Mutations at the interface between a nanobody and an MBL fold metallo-hydrolase

The starting design was a nanobody (VHH) modelled against a patch of helices, loop and strands on an MBL fold metallo-hydrolase from Paenibacillaceae. All structures and effects described here came from a structure prediction model rather than from measurement, and real binding may differ.

Target sequence: MQLYAVKFGESPFQSKYVFRDASVNEPMRIPWSYYVARYRGKNILFDVGFRDPPTAEKWGIELIDVEPEVASVVDLSSIDTVFITHSHFDHIDNIDRFPGAQIIIGHDEYEHALQNASLSVRERLLQSNVLTVKEAELFLDTFRFEVVGGHTVGSSVVYFQHDGANYAITGDECYVAENLTARRPIGVFFNTEKNEAFLKKAHGIGVIPLPFHDSGIFQTYKKVTENMVQII

Starting nanobody: EVQLVESGGGLVQAGGSLRLSCAASGFTVSTYLMTWYRQAPGKEREWVAAILEDGLIVYADSVKGRFTISRDNSKNTVYLQMNSLKPEDTAVYYCNVLVRRTRYSRESYWGQGTQVTVSS

Backbone model:
């Protein structure tokens, strides 16, 4: 397995969105990320980011054109599988760029996205190569896609084991590793009790979190390009 | 054998109404995701309305409030009621079904289409 984190943007952010229990709202700076894997001859994405400049301006996101960097480690024209953790714009909005990939998304998130997402996302989700997961499903004998429903109605995580360690690609069930390591619930949620249950369970089995908004990912792991690190 | 046959198209004046029918055979219409699509001359095919197996209904923004998708299980038929028609609604309308063959795969089946023409 080869696994990379990709930083496609940066922005200011506020600690109250990261931690529900934040007593003081402090400014912070976060990356905007997704994950790329090569495994058993398959090219895999974990979320897909977005590209719309008006949306980036609205949210104060400094977008980075990461496509040349990602293309150095994977053939983007031959993505086999895309796991979608949830349907917020920064995770799902580029799925139209992968018409040949099988999309995997939580069932309740799929239905929510069909009602609320952009036209291009809704169009893509109506195609034959979309699979919905109600609770949990194992893919490629290794990736356990599991619906949590904390951050959004069908927000999901992807568990896998590597060299005896348990990992979770968390979507926004963690904004940062500290959500899990200190069991601090996220500040933006659909159902905080489900997020808390996930954090308790994942903490109890020693899960290494792979969140999508933690600068520590890009500081801890081996740099491959300016905006990419290798996790595995 | 999965088959879909659309009917009910025709010529109508702007502001008028039509009801399209999609008669299905080889499967039960309540079992799978069914979608109405349309294709105007020189344009790509676009989705219009869908009804999911659990009964959830979704519409494209351009038709929301004017079009209604429904199904009649006794006739194994899906309908598209089109009200307040506009010249922009002029297209060939297609019925689609996604048949689940395994828990990992779905197959797409299309009807032959029915022409809707809205005159100004």
């Amino acid at each position: 397995m080869q696994l990379y984190a990709v930083k496609f943007g940066e922005s200011p952010f506020q600690s109250k969105y990261v931690f529900r229990d934040a007593s003081v709202n402090e400014p912070m700076r976060i990356p905007w990320s997704y994950y790329v894997a090569r495994y058993r001859g398959k090219n895999i994405l974990f979320d897909v980011g977005f590209r719309d400049p008006p949306t980036a301006e609205k949210w104060g996101i400094e977008l980075i054109d990461v496509e040349p960097e990602v293309a150095s480690v994977v053939d983007l024209s031959s993505i086999d599988t895309v796991f979608i953790t949830h349907s917020h714009f920064d995770h799902i909005d580029n799925i139209d760029r992968f018409p040949g990939a099988q999309i995997i998304i939580g069932h309740d998130e799929y239905e929510h996205a069909l009602q609320n997402a952009s036209l291009s996302v809704r169009e893509r989700l109506l195609q034959s190569n979309v699979l919905t997961v109600k609770e949990a499903e194992l893919f490629l004998d290794t990736f356990r896609f599991e619906v949590v429903g904390g951050h959004t109605v069908g927000s999901s995580v992807v568990y896998f084991q590597h060299d005896g360690a348990n990992y979770a690609i968390t979507g926004d069930e963690c904004y940062v590793a500290e959500n899990l390591t200190a069991r601090r619930p996220i500040g933006v949620f659909f159902n905080t009790e489900k997020n808390e249950a996930f954090l308790k369970k994942a903490h109890g089995i020693g899960v290494i979190p792979l969140p999508f908004h933690d600068s520590g990912i890009f500081q801890t792991y081996k740099k491959v390009t300016e905006n990419m690190v290798q996790i595995i | 054998e999965v088959q879909l046959v659309e009917s009910g198209g025709g010529l109508v004046q702007a502001g008028g109404s039509l009801r399209l029918s999609c008669a299905a055979s080889g499967f039960t219409v309540s079992t799978y995701l069914m979608t109405w699509y349309r294709q105007a001359p020189g344009k790509e095919r676009e989705w219009v309305a869908a009804i999911l197996e659990d009964g959830l209904i979704v519409y494209a923004d351009s038709v929301k409030g004017r079009f209604t998708i429904s199904r009649d299980n006794s006739k194994n038929t899906v309908y598209l009621q089109m009200n307040s028609l506009k010249p922009e609604d002029t297209a060939v309308y297609y019925c689609n079904v996604l048949v689940r063959r395994t828990r990992y795969s779905r197959e797409s089946y299309w009807g032959q289409g029915t022409q809707v023409t809205v005159s100004s």

Residues are numbered sequentially along each chain, not by an antibody scheme. On the helical side, binder L52, L56 and V58 of CDR2 covered target E111, L114 and Q115, with binder D54 near E111. Framework W47 lay across target L119, R122, E123 and L126, the last also touched by L33 of CDR1. Target R122 formed a salt bridge with binder D61 and a hydrogen bond with the backbone of binder Y59.

CDR3 met the loop and strands. Its L98 rested on target S128, its R103 paired with target E137, its Y104 lay against target L131 and F139, and its R106 hydrogen-bonded to the target backbone at Q127 and V130.

(1) The CDR2 mutation D54→T was predicted to boost binding greatly. The aspartate had placed a negative charge beside target E111, whereas threonine packed against that glutamate and hydrogen-bonded to it. Exchanging repulsion for a neutral hydrogen-bond donor probably explained the gain, and this variant became the current lead.

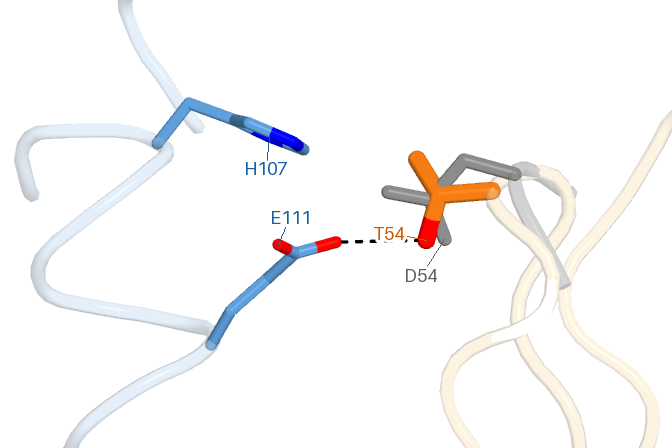
D54→T beside target H107 and E111, with the old side chain in gray, the new one in orange and target residues in blue. Each close-up shows one of several predicted models, with close polar atoms joined by dashes; only those that persist from model to model count as bonds in the text.

(2) In CDR1, L33→V was predicted to diminish binding and was not kept. Leucine had rested against target L126, which the shorter valine hardly reached. Binder L98 gained contact with target Q127, but this apparently did not make up for the lost hydrophobic packing.

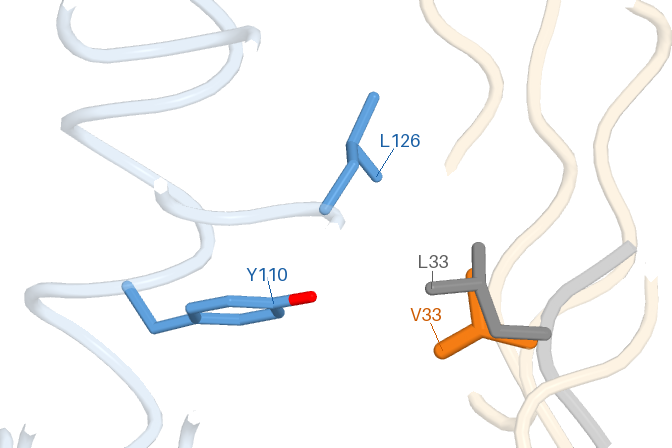
L33→V with target Y110 and L126.

(3) R106→V, in CDR3, was predicted to be strongly deleterious, leaving the lead unchanged. Valine touched target S128, but its side chain could not replace the arginine's hydrogen bonds to the target backbone at Q127 and V130. The site seemed to need a donor long enough to reach that backbone.

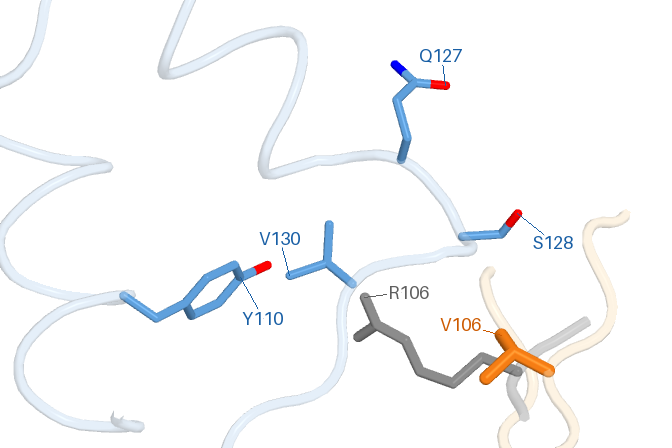
R106→V with target Y110, Q127, S128 and V130.

(4) At the same position, R106→H was predicted to be very harmful and was discarded. The binder could no longer be placed reliably, so no new contacts could be assigned. Histidine, shorter than arginine and mostly uncharged, may have been a poor partner for the target's backbone carbonyls.

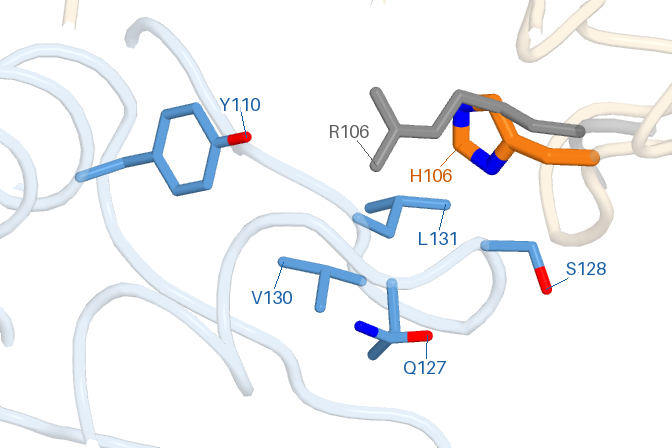
R106→H with target Y110, Q127, S128, V130 and L131.

(5) This round introduced L98→P in CDR3, which was predicted to diminish binding sharply and was dropped. Proline kept the contact with target S128, while binder R106 lost its hydrogen bond to target Q127. Proline restricts the backbone and lacks an amide hydrogen, so the underlying cost may have been a change in the shape of CDR3.

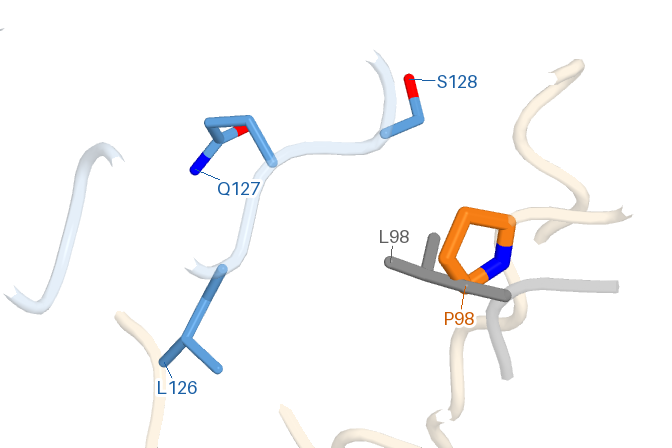
L98→P with target L126, Q127 and S128.

(6) The CDR3 mutation Y104→K was predicted to be neutral, and the lead kept its tyrosine. Both residues lay against target L131 and F139 and made a backbone hydrogen bond to target Q102. Lysine added packing and a salt bridge with target E137, plus a hydrogen bond to the backbone of target L138. The cost of stripping water from the charged groups may have offset these additions.

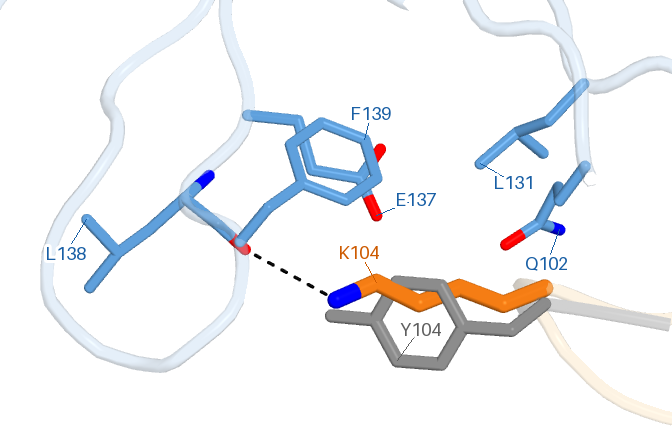
Y104→K with target Q102, L131, E137, L138 and F139.

(7) One residue along, S105→G was predicted to be highly deleterious and was set aside. Serine had made no consistent target contact, and glycine only grazed target Q102 and S128. Binder R106 gained a backbone-to-backbone hydrogen bond with target S128, but binder Y104 came away from target F139. Glycine's flexibility may have unsettled the loop.

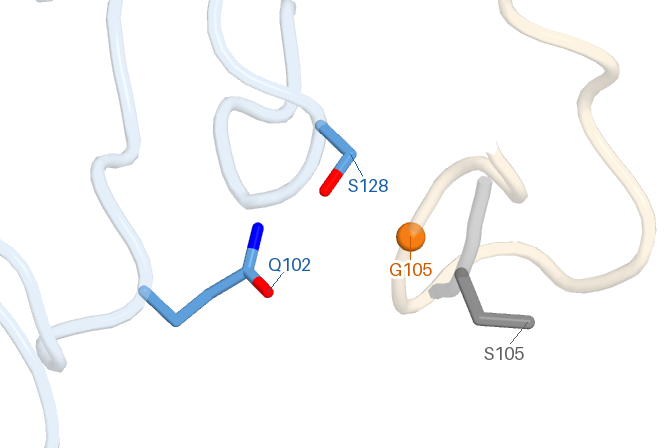
S105→G with target Q102 and S128.

(8) L98→H was predicted to be harmless but no improvement, so leucine stayed. Histidine retained the contact with target S128, touched target Q127 and hydrogen-bonded to the backbone of target L126. Binder R103 gained packing with target L131 and a hydrogen bond to the backbone of target T132. Binder R106 again lost its bond to target Q127, suggesting that this loss alone did not explain the proline result.

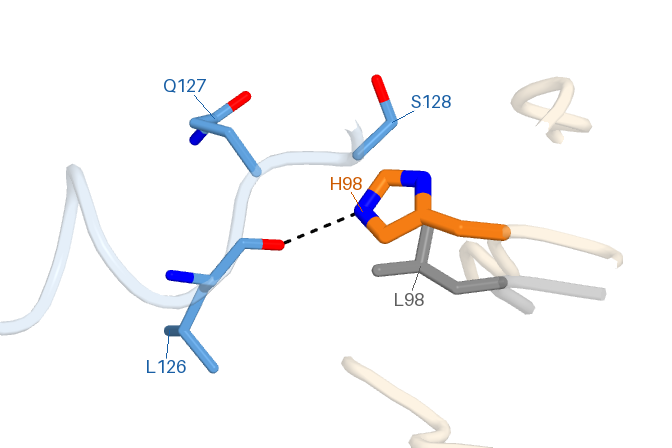
L98→H with target L126, Q127 and S128.

(9) In CDR2, V58→M was predicted to diminish binding severely and was rejected. Valine had sat against target L114, whereas methionine yielded no dependable model of the complex. The longer side chain probably lacked room against the helix.

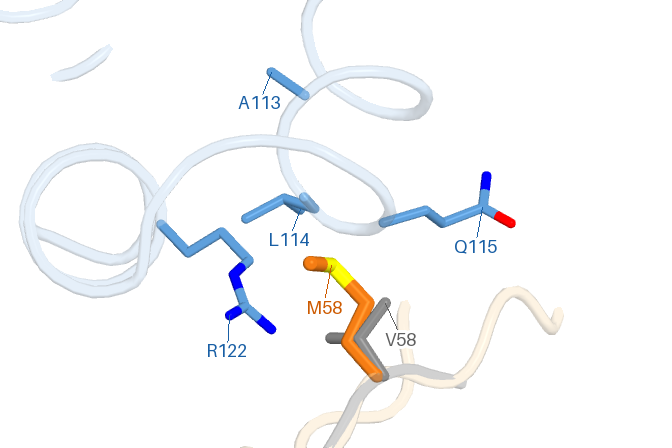
V58→M laid onto the earlier design's pose, with target A113, L114, Q115 and R122.

(10) R106→K was predicted to be beneficial and gave a new lead. Lysine kept the hydrogen bond to the backbone of target V130, gave up the one to target Q127 and packed against target S128. Taken with the valine and histidine results, this suggested that a long, positively charged side chain mattered more than the Q127 bond. The contacts did not clearly explain why lysine surpassed arginine.

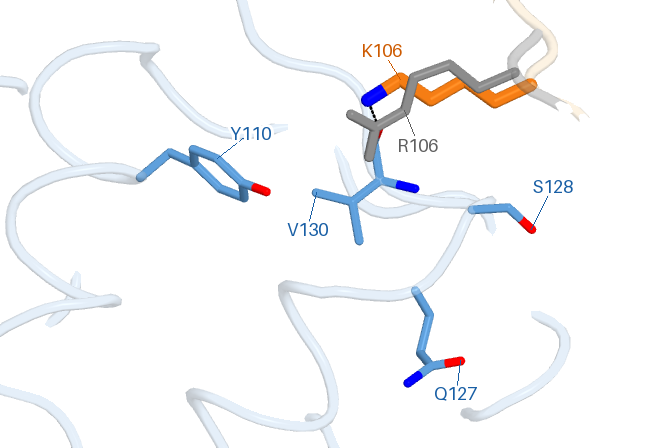
R106→K with target Y110, Q127, S128 and V130.

(11) The mutation V58→A was predicted to be helpful and was carried forward. Alanine still touched target L114, and new contacts appeared around it: binder A50 met target L126, binder L56 reached target L114, and the backbone of binder I57 hydrogen-bonded to target Q115. A smaller residue plausibly let CDR2 settle closer, consistent with the methionine result.

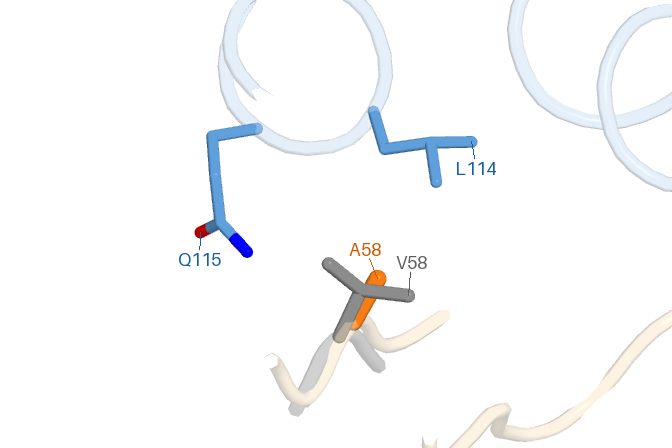
V58→A with target L114 and Q115.

(12) Also in CDR2, A50→F was predicted to be very harmful, and alanine was retained. Its methyl group had lain against target L126, but with phenylalanine the binder's position became uncertain. The ring was probably too bulky for this space.

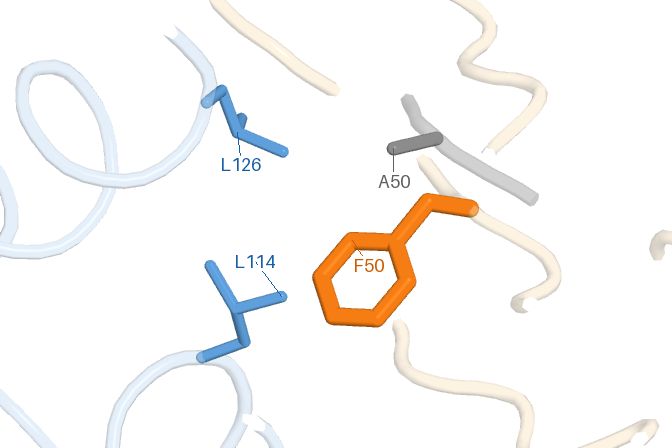
A50→F with target L114 and L126.

(13) L56→R was predicted to be strongly deleterious and was not adopted. Leucine had covered target E111, L114 and Q115, while arginine gave no trustworthy arrangement. Despite the nearby glutamate, a long charged group may have suited this surface less than a compact nonpolar one.

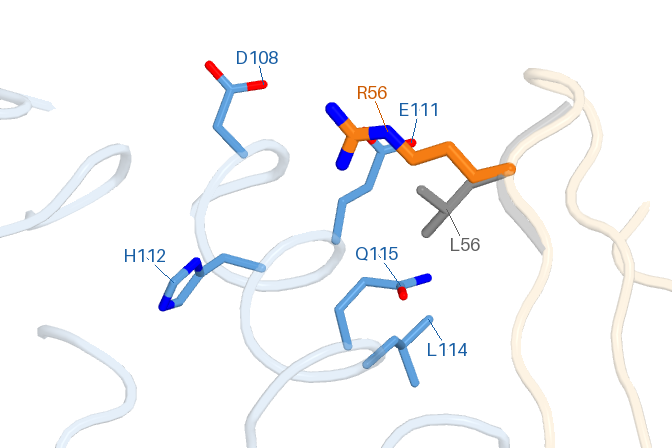
L56→R laid onto the earlier design's pose, with target D108, E111, H112, L114 and Q115.

(14) For L56→V, the predicted effect was neutral, and the current lead stood. Valine kept the contact with target E111 but lost those with L114 and Q115. These contacts therefore seemed dispensable when the side chain remained compact and nonpolar.

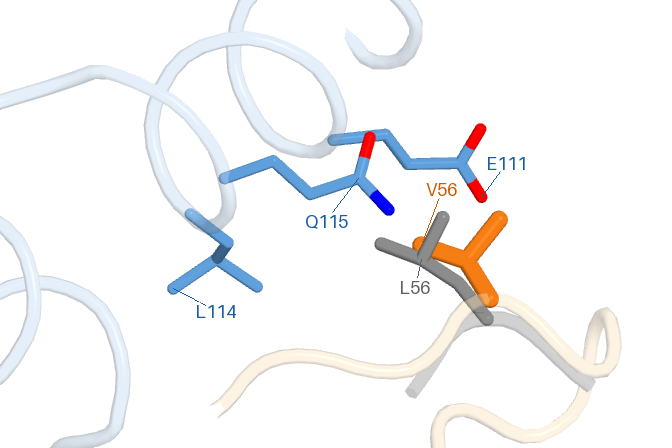
L56→V with target E111, L114 and Q115.

(15) The CDR2 mutation Y59→I was predicted to diminish binding and was not kept. The backbone hydrogen bond to target R122 survived, although binder L56 lost contact with target L114. Since that contact had seemed dispensable in the previous round, the contacts left this result unexplained.

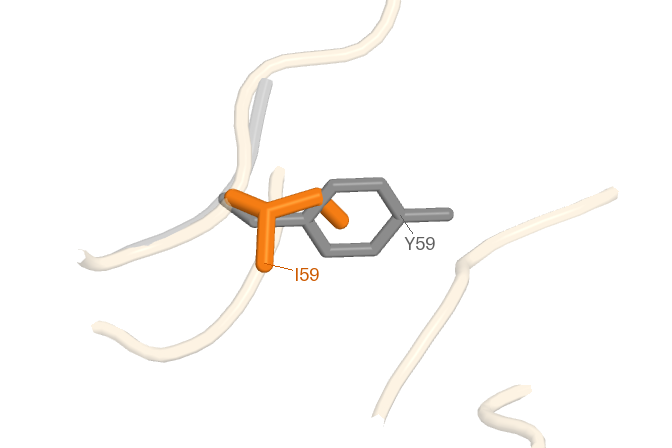
Y59→I, with no target residue close enough to be drawn.

(16) In CDR3, L98→R was predicted to be severely harmful, leaving the lead as it was. Leucine had rested on target S128, whereas the arginine variant had no well-defined placement. Because histidine had been tolerated, length or charge was a likelier cause than polarity itself.

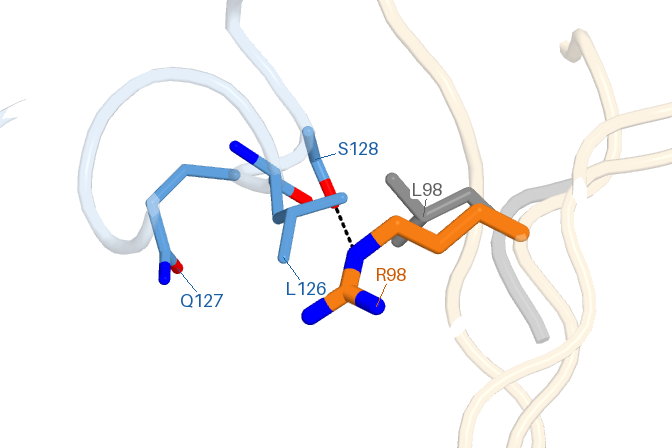
L98→R with target L126, Q127 and S128.

The best design was the lead from round 11, which combined D54→T, V58→A and R106→K. Its interface was modelled with confidence, and it was predicted to bind far better than the starting design.

Final nanobody: EVQLVESGGGLVQAGGSLRLSCAASGFTVSTYLMTWYRQAPGKEREWVAAILETGLIAYADSVKGRFTISRDNSKNTVYLQMNSLKPEDTAVYYCNVLVRRTRYSKESYWGQGTQVTVSS

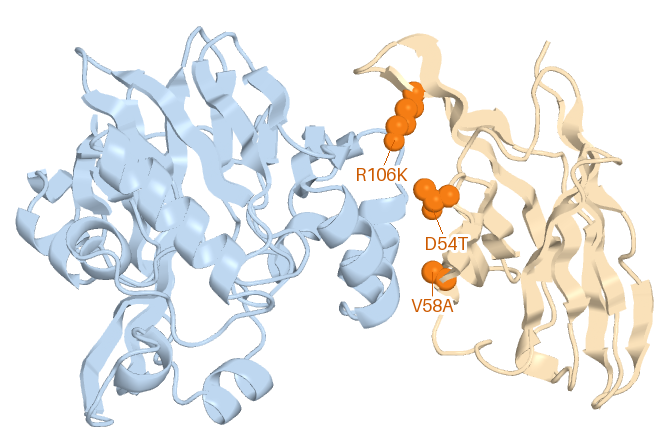
The final complex, with the target in pale blue, the binder in pale orange and the side chains that differ from the start as orange spheres.

Against the target's helices, the predictions favored a close, largely nonpolar fit. This meant leucine at binder position 33 to reach target L126, small residues at binder positions 50 and 58, leucine or valine at 56, and a neutral hydrogen-bond donor at 54 facing target E111. Tyrosine was preferred to isoleucine at binder position 59. Binder W47, L52, D61 and R103 also carried the modelled interface but were never varied.

Along the target's loop and strands, the predictions favored a long cationic residue, preferably lysine, at binder position 106 to reach the backbone of target V130. The binder tolerated leucine or histidine at 98 and tyrosine or lysine at 104, where extra contacts brought no predicted gain. The binder features that the predictions disfavored were negative charge at 54, bulk at 50 or 58, arginine at 56 or 98, short side chains at 33 or 106, and changes likely to disturb the CDR3 backbone, namely proline at 98 and glycine at 105.